The starting design was a nanobody (VHH) aimed at a Prevotella diguanylate cyclase, possibly just one domain of it. How it sat on the target was uncertain, as the model could not place it with confidence. All structures and binding effects here came from computation, with nothing measured.

Target sequence: MDPQKITKAVSLQKTITELSIFKERLTEHVFSLERRMLNEVKESSYEEETKKVLSLLIHKHLENMEEDLYFEILKYKNFLYGL

Starting nanobody: QVQLAESGGGLVQAGGSLRLSCAASGRTELLLSMGWFRQAPGKERDFVAGIGGTSGRTYYADSVKGRFTITRDNYKNTLYLQMDSLKPEDTAVYYCKGRAYDVDGDRRYEVWGQGTLVTVSS

Backbone model:
């Protein structure tokens, strides 16, 4: 048994847990912002076709804001399972 | 609202190549980022590669970087995984995953394909 490998694995698991909690909170904040922006589009005087385009662009842009964290957490989980 | 279907799996010799396809259908304009995952028997489903929705940025697991290439054809609504220099440890069921927008729920959600088996013999 290698005590240093066990300690490293425990430390890495704690890091993944903290990043996952942070990602959940960030996603919640991004979704809240997204909802507010969509409500502004909904209440605007823009034509219906324009509202649909703006809504889709809002969703795509905000998804880009969390994209790196989403994929990096997935890579981190792979690395942990490979130890 | 969005459906994904993988194809292109099969049996290949170590060192060989294989190209997987993931055809998206339905409300494909609602698709955001997409990716490939794999699951070997008795193991967790592992991330393989991903591609951003509008950014087009690609992400790779360290185990496949330099050997696998993810691409996306937005006109054909098809995600590809080119797998080169295949190894026996690449043997798994490969799944296509998409993140999509749910207009009615004003939320994002995930959709998976059914999987395609890749077997790499030594």
């Amino acid at each position: 048994m290698d005590p240093q490998k066990i300690t490293k694995a425990v430390s890495l698991q704690k890091t993944i847990t903290e990043l996952s909690i942070f990602k959940e909170r960030l996603t919640e904040h991004v979704f809240s912002l997204e909802r507010r922006m969509l409500n502004e589009v909904k209440e605007s005087s823009y034509e219906e076709e324009t509202k649909k385009v703006l809504s889709l662009l809002i969703h795509k842009h905000l998804e880009n804001m969390e994209e790196d964290l989403y994929f990096e957490i997935l890579k981190y989980k792979n690395f942990l399972y490979g130890l | 609202q969005v459906q994904l279907a993988e194809s292109g799996g099969g049996l290949v010799q170590a060192g060989g190549s294989l190209r997987l396809s993931c055809a998206a259908s339905g409300r494909t304009e609602l698709l955001l980022s997409m990716g490939w995952f794999r699951q070997a028997p008795g193991k967790e489903r592992d991330f393989v590669a991903g591609i951003g929705g509008t950014s087009g940025r690609t992400y790779y697991a360290d185990s496949v970087k330099g050997r696998f290439t993810i691409t996306r054809d937005n006109y054909k609504n098809t995600l590809y995984l080119q797998m080169d220099s295949l190894k026996p440890e690449d043997t798994a069921v490969y799944y296509c995953k998409g993140r999509a927008y749910d207009v009615d729920g004003d939320r994002r959600y995930e959709v998976w394909g059914q999987g395609t088996l890749v077997t790499v013999s030594s």

Residues are numbered sequentially along each chain, without an antibody numbering scheme. Every substitution was made in the nanobody, and each candidate was compared with the template, the best design up to that point.

## Candidate 1: R99H

R99H replaced a CDR3 arginine, whose partners were unknown, with a shorter, mostly neutral histidine. Predicted affinity was essentially unchanged. The placement stayed uncertain, and the arginine was kept.

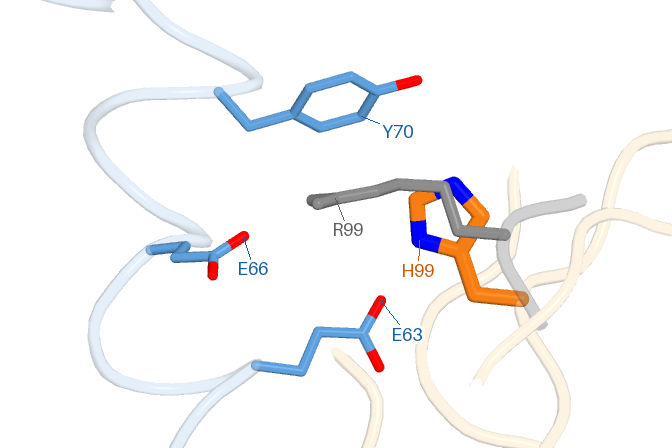
R99H near target E63, E66 and Y70, with the old side chain gray, the new one orange and target residues blue. These views use one predicted model apiece and draw its polar contacts as dashes; the text follows the consensus of the predictions, so the two can differ.

## Candidate 2: Y59E

Y59E exchanged a CDR2 tyrosine, also without assignable contacts, for glutamate. The candidate underperformed in silico and was dropped. No reliable pose emerged, so the lost ring and the added negative charge were both possible causes.

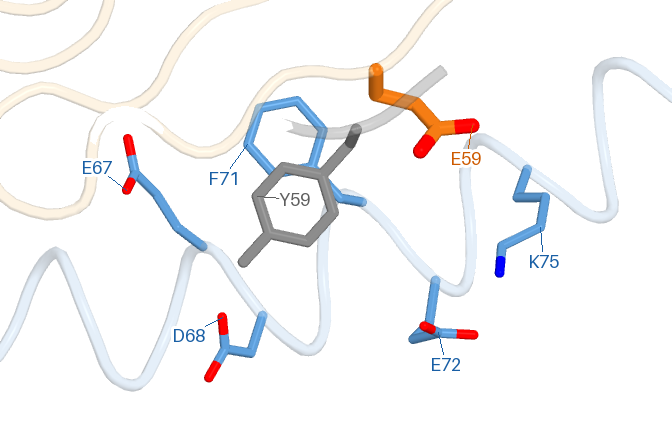
Y59E with target E67, D68, F71, E72 and K75.

## Candidate 3: S55M

S55M put a long, nonpolar methionine in place of a small CDR2 serine. By the model, binding was about as likely as before. Neither residue could be tied to a target partner, and the template stood.

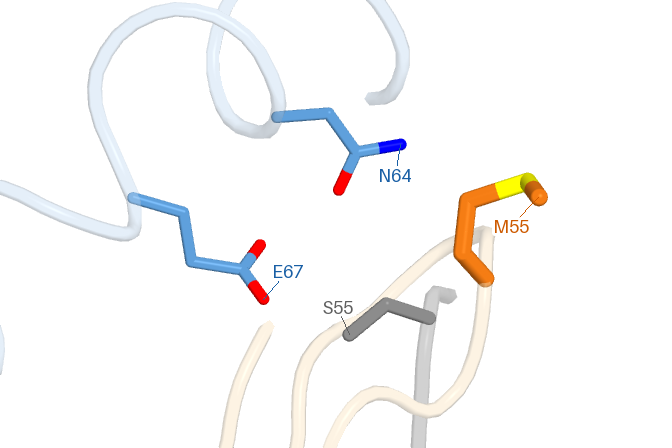
S55M beside target N64 and E67.

## Candidate 4: I51L

I51L moved the branch point of a hydrophobic CDR2 side chain with no established contacts. It performed on a par with the template in silico and was not adopted. So conservative a swap plausibly left the loop much as it was.

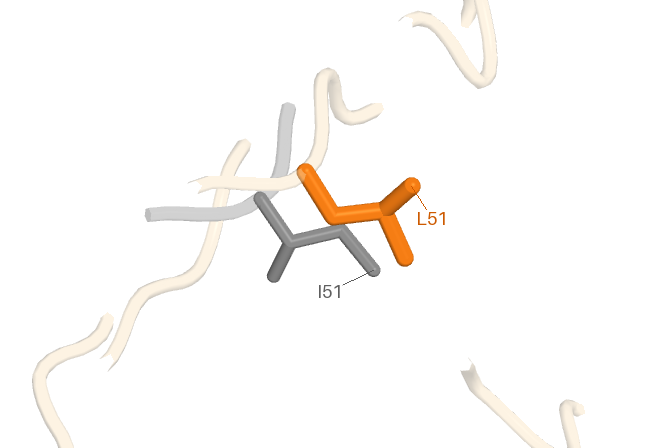
I51L, with no target residue close enough to be drawn.

## Candidate 5: G52M

G52M added a flexible side chain to a CDR2 glycine whose surroundings were unresolved. This was predicted to weaken binding, and glycine stayed. The loop may have needed glycine's small size or backbone freedom, though no dependable pose was available to check this.

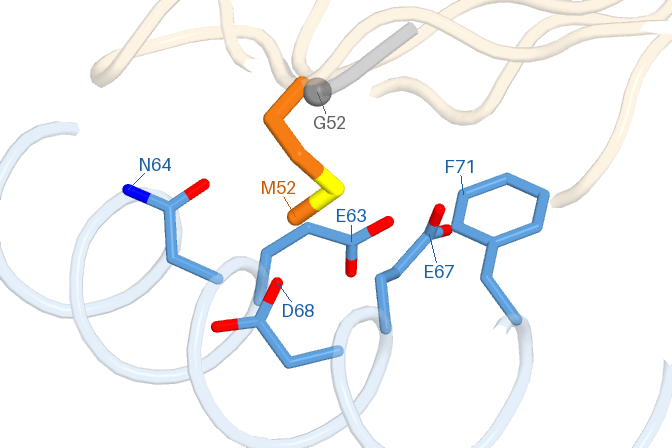
G52M among target E63, N64, E67, D68 and F71.

## Candidate 6: D106F

D106F traded a CDR3 aspartate of unknown role for an aromatic ring. Predicted affinity hardly moved, so the substitution was left behind. The extra hydrophobic surface did not settle the nanobody onto a site.

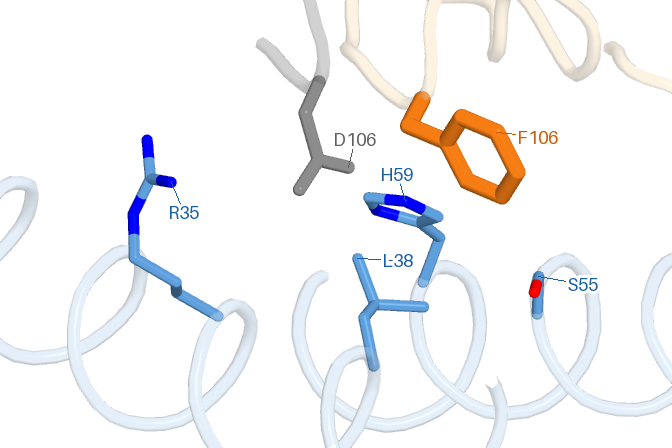
D106F with the target's R35, L38, S55 and H59.

## Candidate 7: T54N

T54N swapped a CDR2 threonine, with no known partner, for another small polar residue. The model rated the two designs about equally and placed neither securely. Threonine was retained.

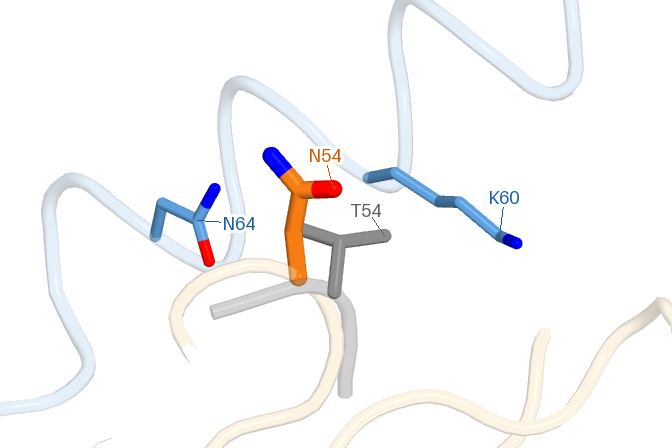
T54N near target K60 and N64.

## Candidate 8: Y59R

Y59R gave the CDR2 tyrosine's position a positive charge, with its contacts still undefined. The candidate was less likely to bind, by the model, and was discarded. Its pose was unreliable, but since both charges had now fared poorly, losing the tyrosine itself seemed the likelier cause.

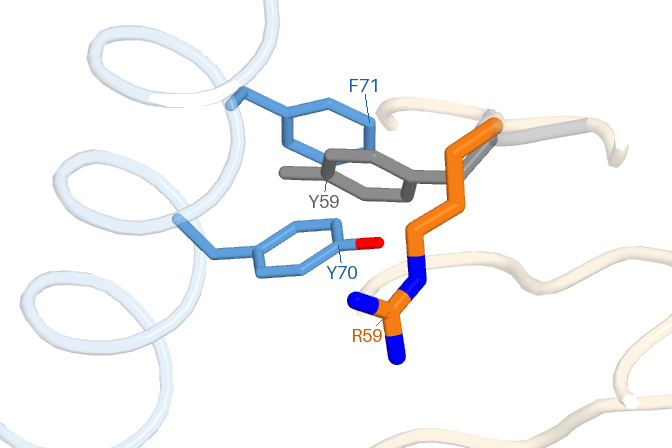
Y59R with target Y70 and F71, the old binder laid onto the new pose.

## Candidate 9: G50A

G50A added a methyl group at the start of CDR2, where no contact could be assigned. Predicted affinity decreased, and the template was unchanged. Space may have been tight there, but the complex remained too uncertain to show a clash.

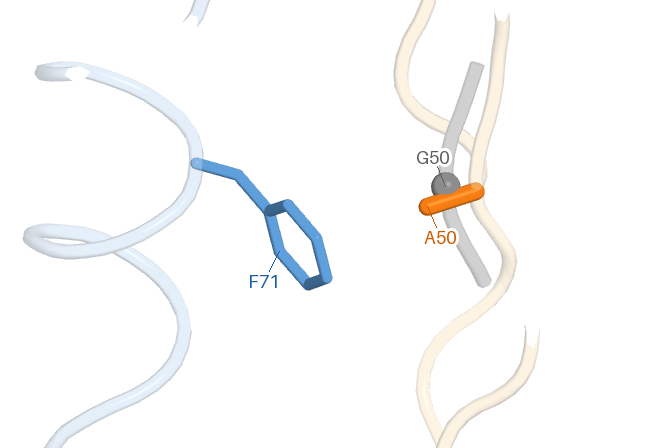
G50A next to target F71.

## Candidate 10: R99P

R99P replaced the CDR3 arginine, still without identified partners, with proline. It underperformed in silico, again without a trustworthy pose, and was set aside. Because histidine had been tolerated, proline's rigid backbone and missing amide hydrogen were a more plausible cause than the lost charge alone.

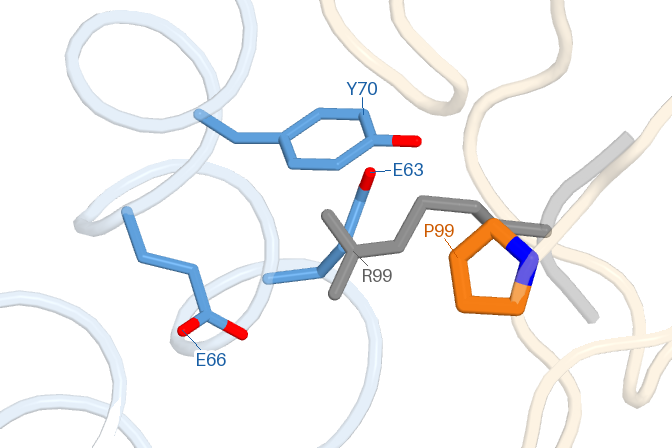
R99P with target E63, E66 and Y70.

## Candidate 11: Y59D

Y59D substituted a short, acidic aspartate for the CDR2 tyrosine, whose environment was still unclear. The change was predicted to weaken binding and was not kept. No contacts could be read, but the result matched glutamate and arginine in suggesting a need for the tyrosine.

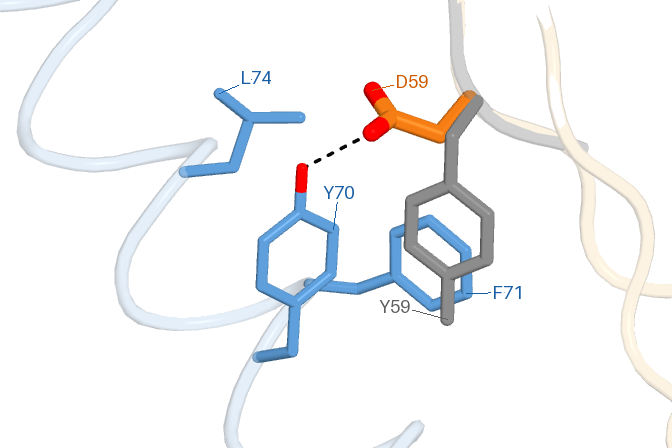
Y59D with target Y70, F71 and L74, the old binder laid onto the new pose.

## Candidate 12: Y101K

Y101K turned a CDR3 tyrosine with no assignable contacts into a flexible, positively charged lysine. The modelled interface improved greatly, and this candidate became the template. The nanobody now had an interpretable pose against a helical surface rich in acidic residues.

K101 itself made no consistent contact with the target, so direct interactions did not explain the gain. Its charge may have suited that surface from a distance, or removing the ring may have let CDR3 sit differently.

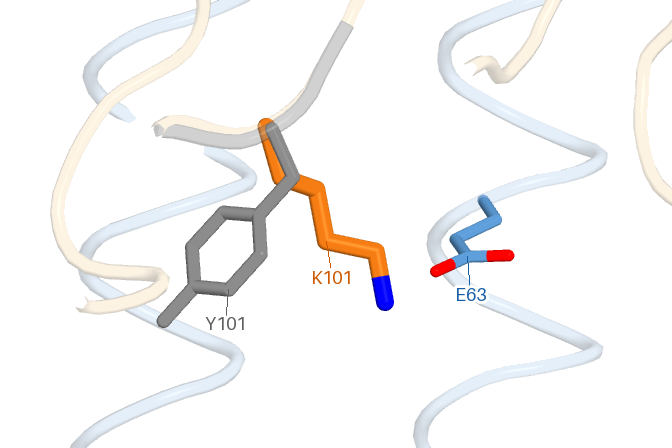
Y101K near target E63, the old binder laid onto the new pose.

## Candidate 13: G52K

G52K placed lysine at the CDR2 glycine, which in the template only grazed target E67 and F71. Predicted affinity decreased, and the Y101K template stayed.

The lysine nevertheless hydrogen-bonded to target N64, packed against E67, D68 and F71, and formed a salt bridge with D68. Nanobody S33 gained a backbone hydrogen bond to target E67, and nanobody T54 packed against N64. However, nanobody R57 switched its salt bridge from target D68 to E72, and nanobody Y59 stopped packing against D68. As with methionine, added bulk may have disturbed the loop, here at a cost the new contacts did not repay.

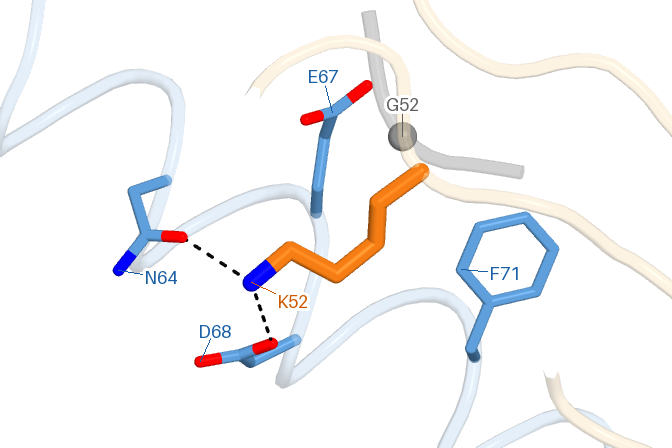
G52K with target N64, E67, D68 and F71.

## Candidate 14: G53Y

G53Y put a ring on the next CDR2 glycine, whose backbone hydrogen-bonded to target E67. The candidate roughly matched the template in silico and was not carried forward. The tyrosine merely brushed E67, and the hydrogen bond was gone, which suggested that this bond was dispensable and that the position had room to spare.

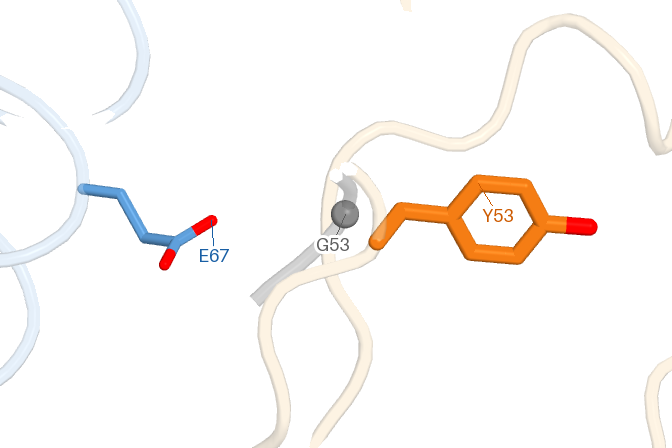
G53Y beside target E67.

## Candidate 15: S33R

S33R replaced a CDR1 serine that rested against target F71 with arginine. This was predicted to strengthen binding, and S33R/Y101K became the template.

The arginine kept the F71 contact, extended along target E66, E67 and Y70, and formed a salt bridge with E66. Nanobody R99 shifted its packing from target Y70 to E66. Arginine probably suited this mixed patch because its long stem could lie against aromatic rings while its charged tip reached a carboxylate.

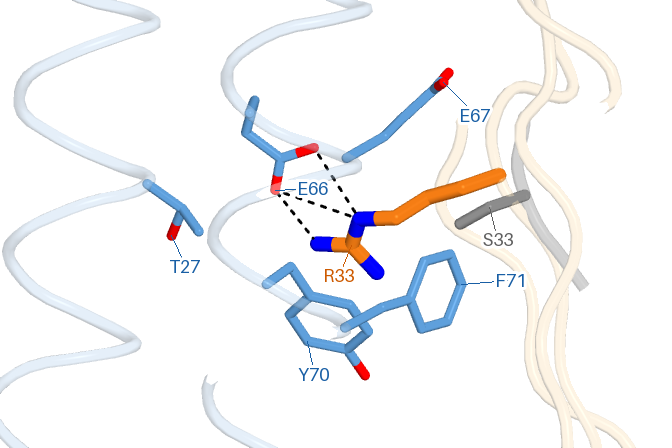
S33R with target T27, E66, E67, Y70 and F71.

## Candidate 16: G52Y

G52Y introduced a bulky ring at the CDR2 glycine that lightly touched target E67 and F71. The modelled interface deteriorated sharply, and the candidate was rejected. The nanobody could no longer be placed with confidence. Together with methionine and lysine, this suggested that the loop needed to lie close to the helix, with little room for a large side chain.

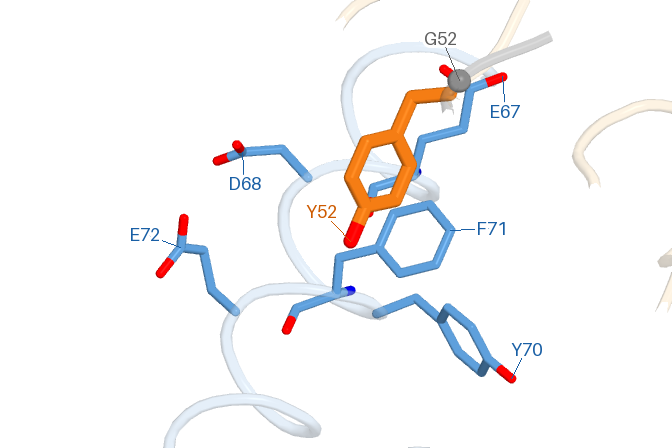
G52Y with target E67, D68, Y70, F71 and E72, the variant laid onto the template's pose.

## Candidate 17: Y59L

Y59L put leucine in place of the CDR2 tyrosine, which hydrogen-bonded to target D68 and packed against D68 and F71. The candidate was far less likely to bind, by the model, so tyrosine stayed.

Leucine touched target F71, L74 and K75 but lost D68. Nanobody R57 picked up packing on F71 and a salt bridge to E72, while nanobody R33 came away from E67 and F71, and nanobody F37 from L74. Hydrophobicity alone was apparently insufficient. None of the replacements tried here offered tyrosine's combination of a flat ring and a hydroxyl.

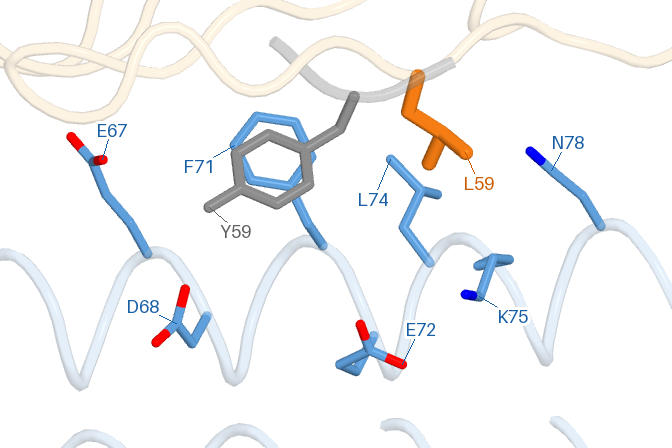
Y59L with target E67, D68, F71, E72, L74, K75 and N78.

## What the target favored

The best design was S33R/Y101K, which far outperformed the start in silico, although its predicted interface was only moderately confident.

Final nanobody: QVQLAESGGGLVQAGGSLRLSCAASGRTELLLRMGWFRQAPGKERDFVAGIGGTSGRTYYADSVKGRFTITRDNYKNTLYLQMDSLKPEDTAVYYCKGRAKDVDGDRRYEVWGQGTLVTVSS

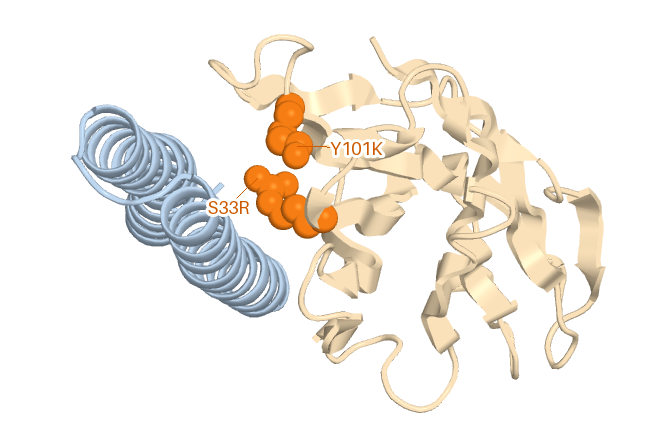
The final complex, with the target pale blue, the nanobody pale orange and the S33R and Y101K side chains as orange spheres.

The predictions favored long, basic side chains facing the target's acidic residues. Nanobody R33 and R99 formed salt bridges with target E66, and R57 with D68. Nanobody R108 paired with target E34 and E63 while packing against F31. Lysine was preferred to tyrosine at 101 despite having no steady partner.

The target's nonpolar patch was covered by aromatic residues. Nanobody Y59 lay against target F71 and hydrogen-bonded to D68. In the framework, F47 covered target F71, L74 and K75, with a backbone hydrogen bond to N78, and F37 met L74. Further hydrogen bonds linked nanobody T54 to target N64, G53 and S55 to E67, K97 to Y70, and E44 to Y81. Positions 37, 44, 47, 57, 97 and 108 were never varied, so their importance rested on the modelled structure alone.

Overall, the predictions favored arginine at 33, lysine at 101, tyrosine at 59 and glycine at 52. They argued against bulk at 52 even when it brought a salt bridge, against charged or aliphatic replacements at 59 and, on evidence from before the pose settled, against alanine at 50 and proline at 99.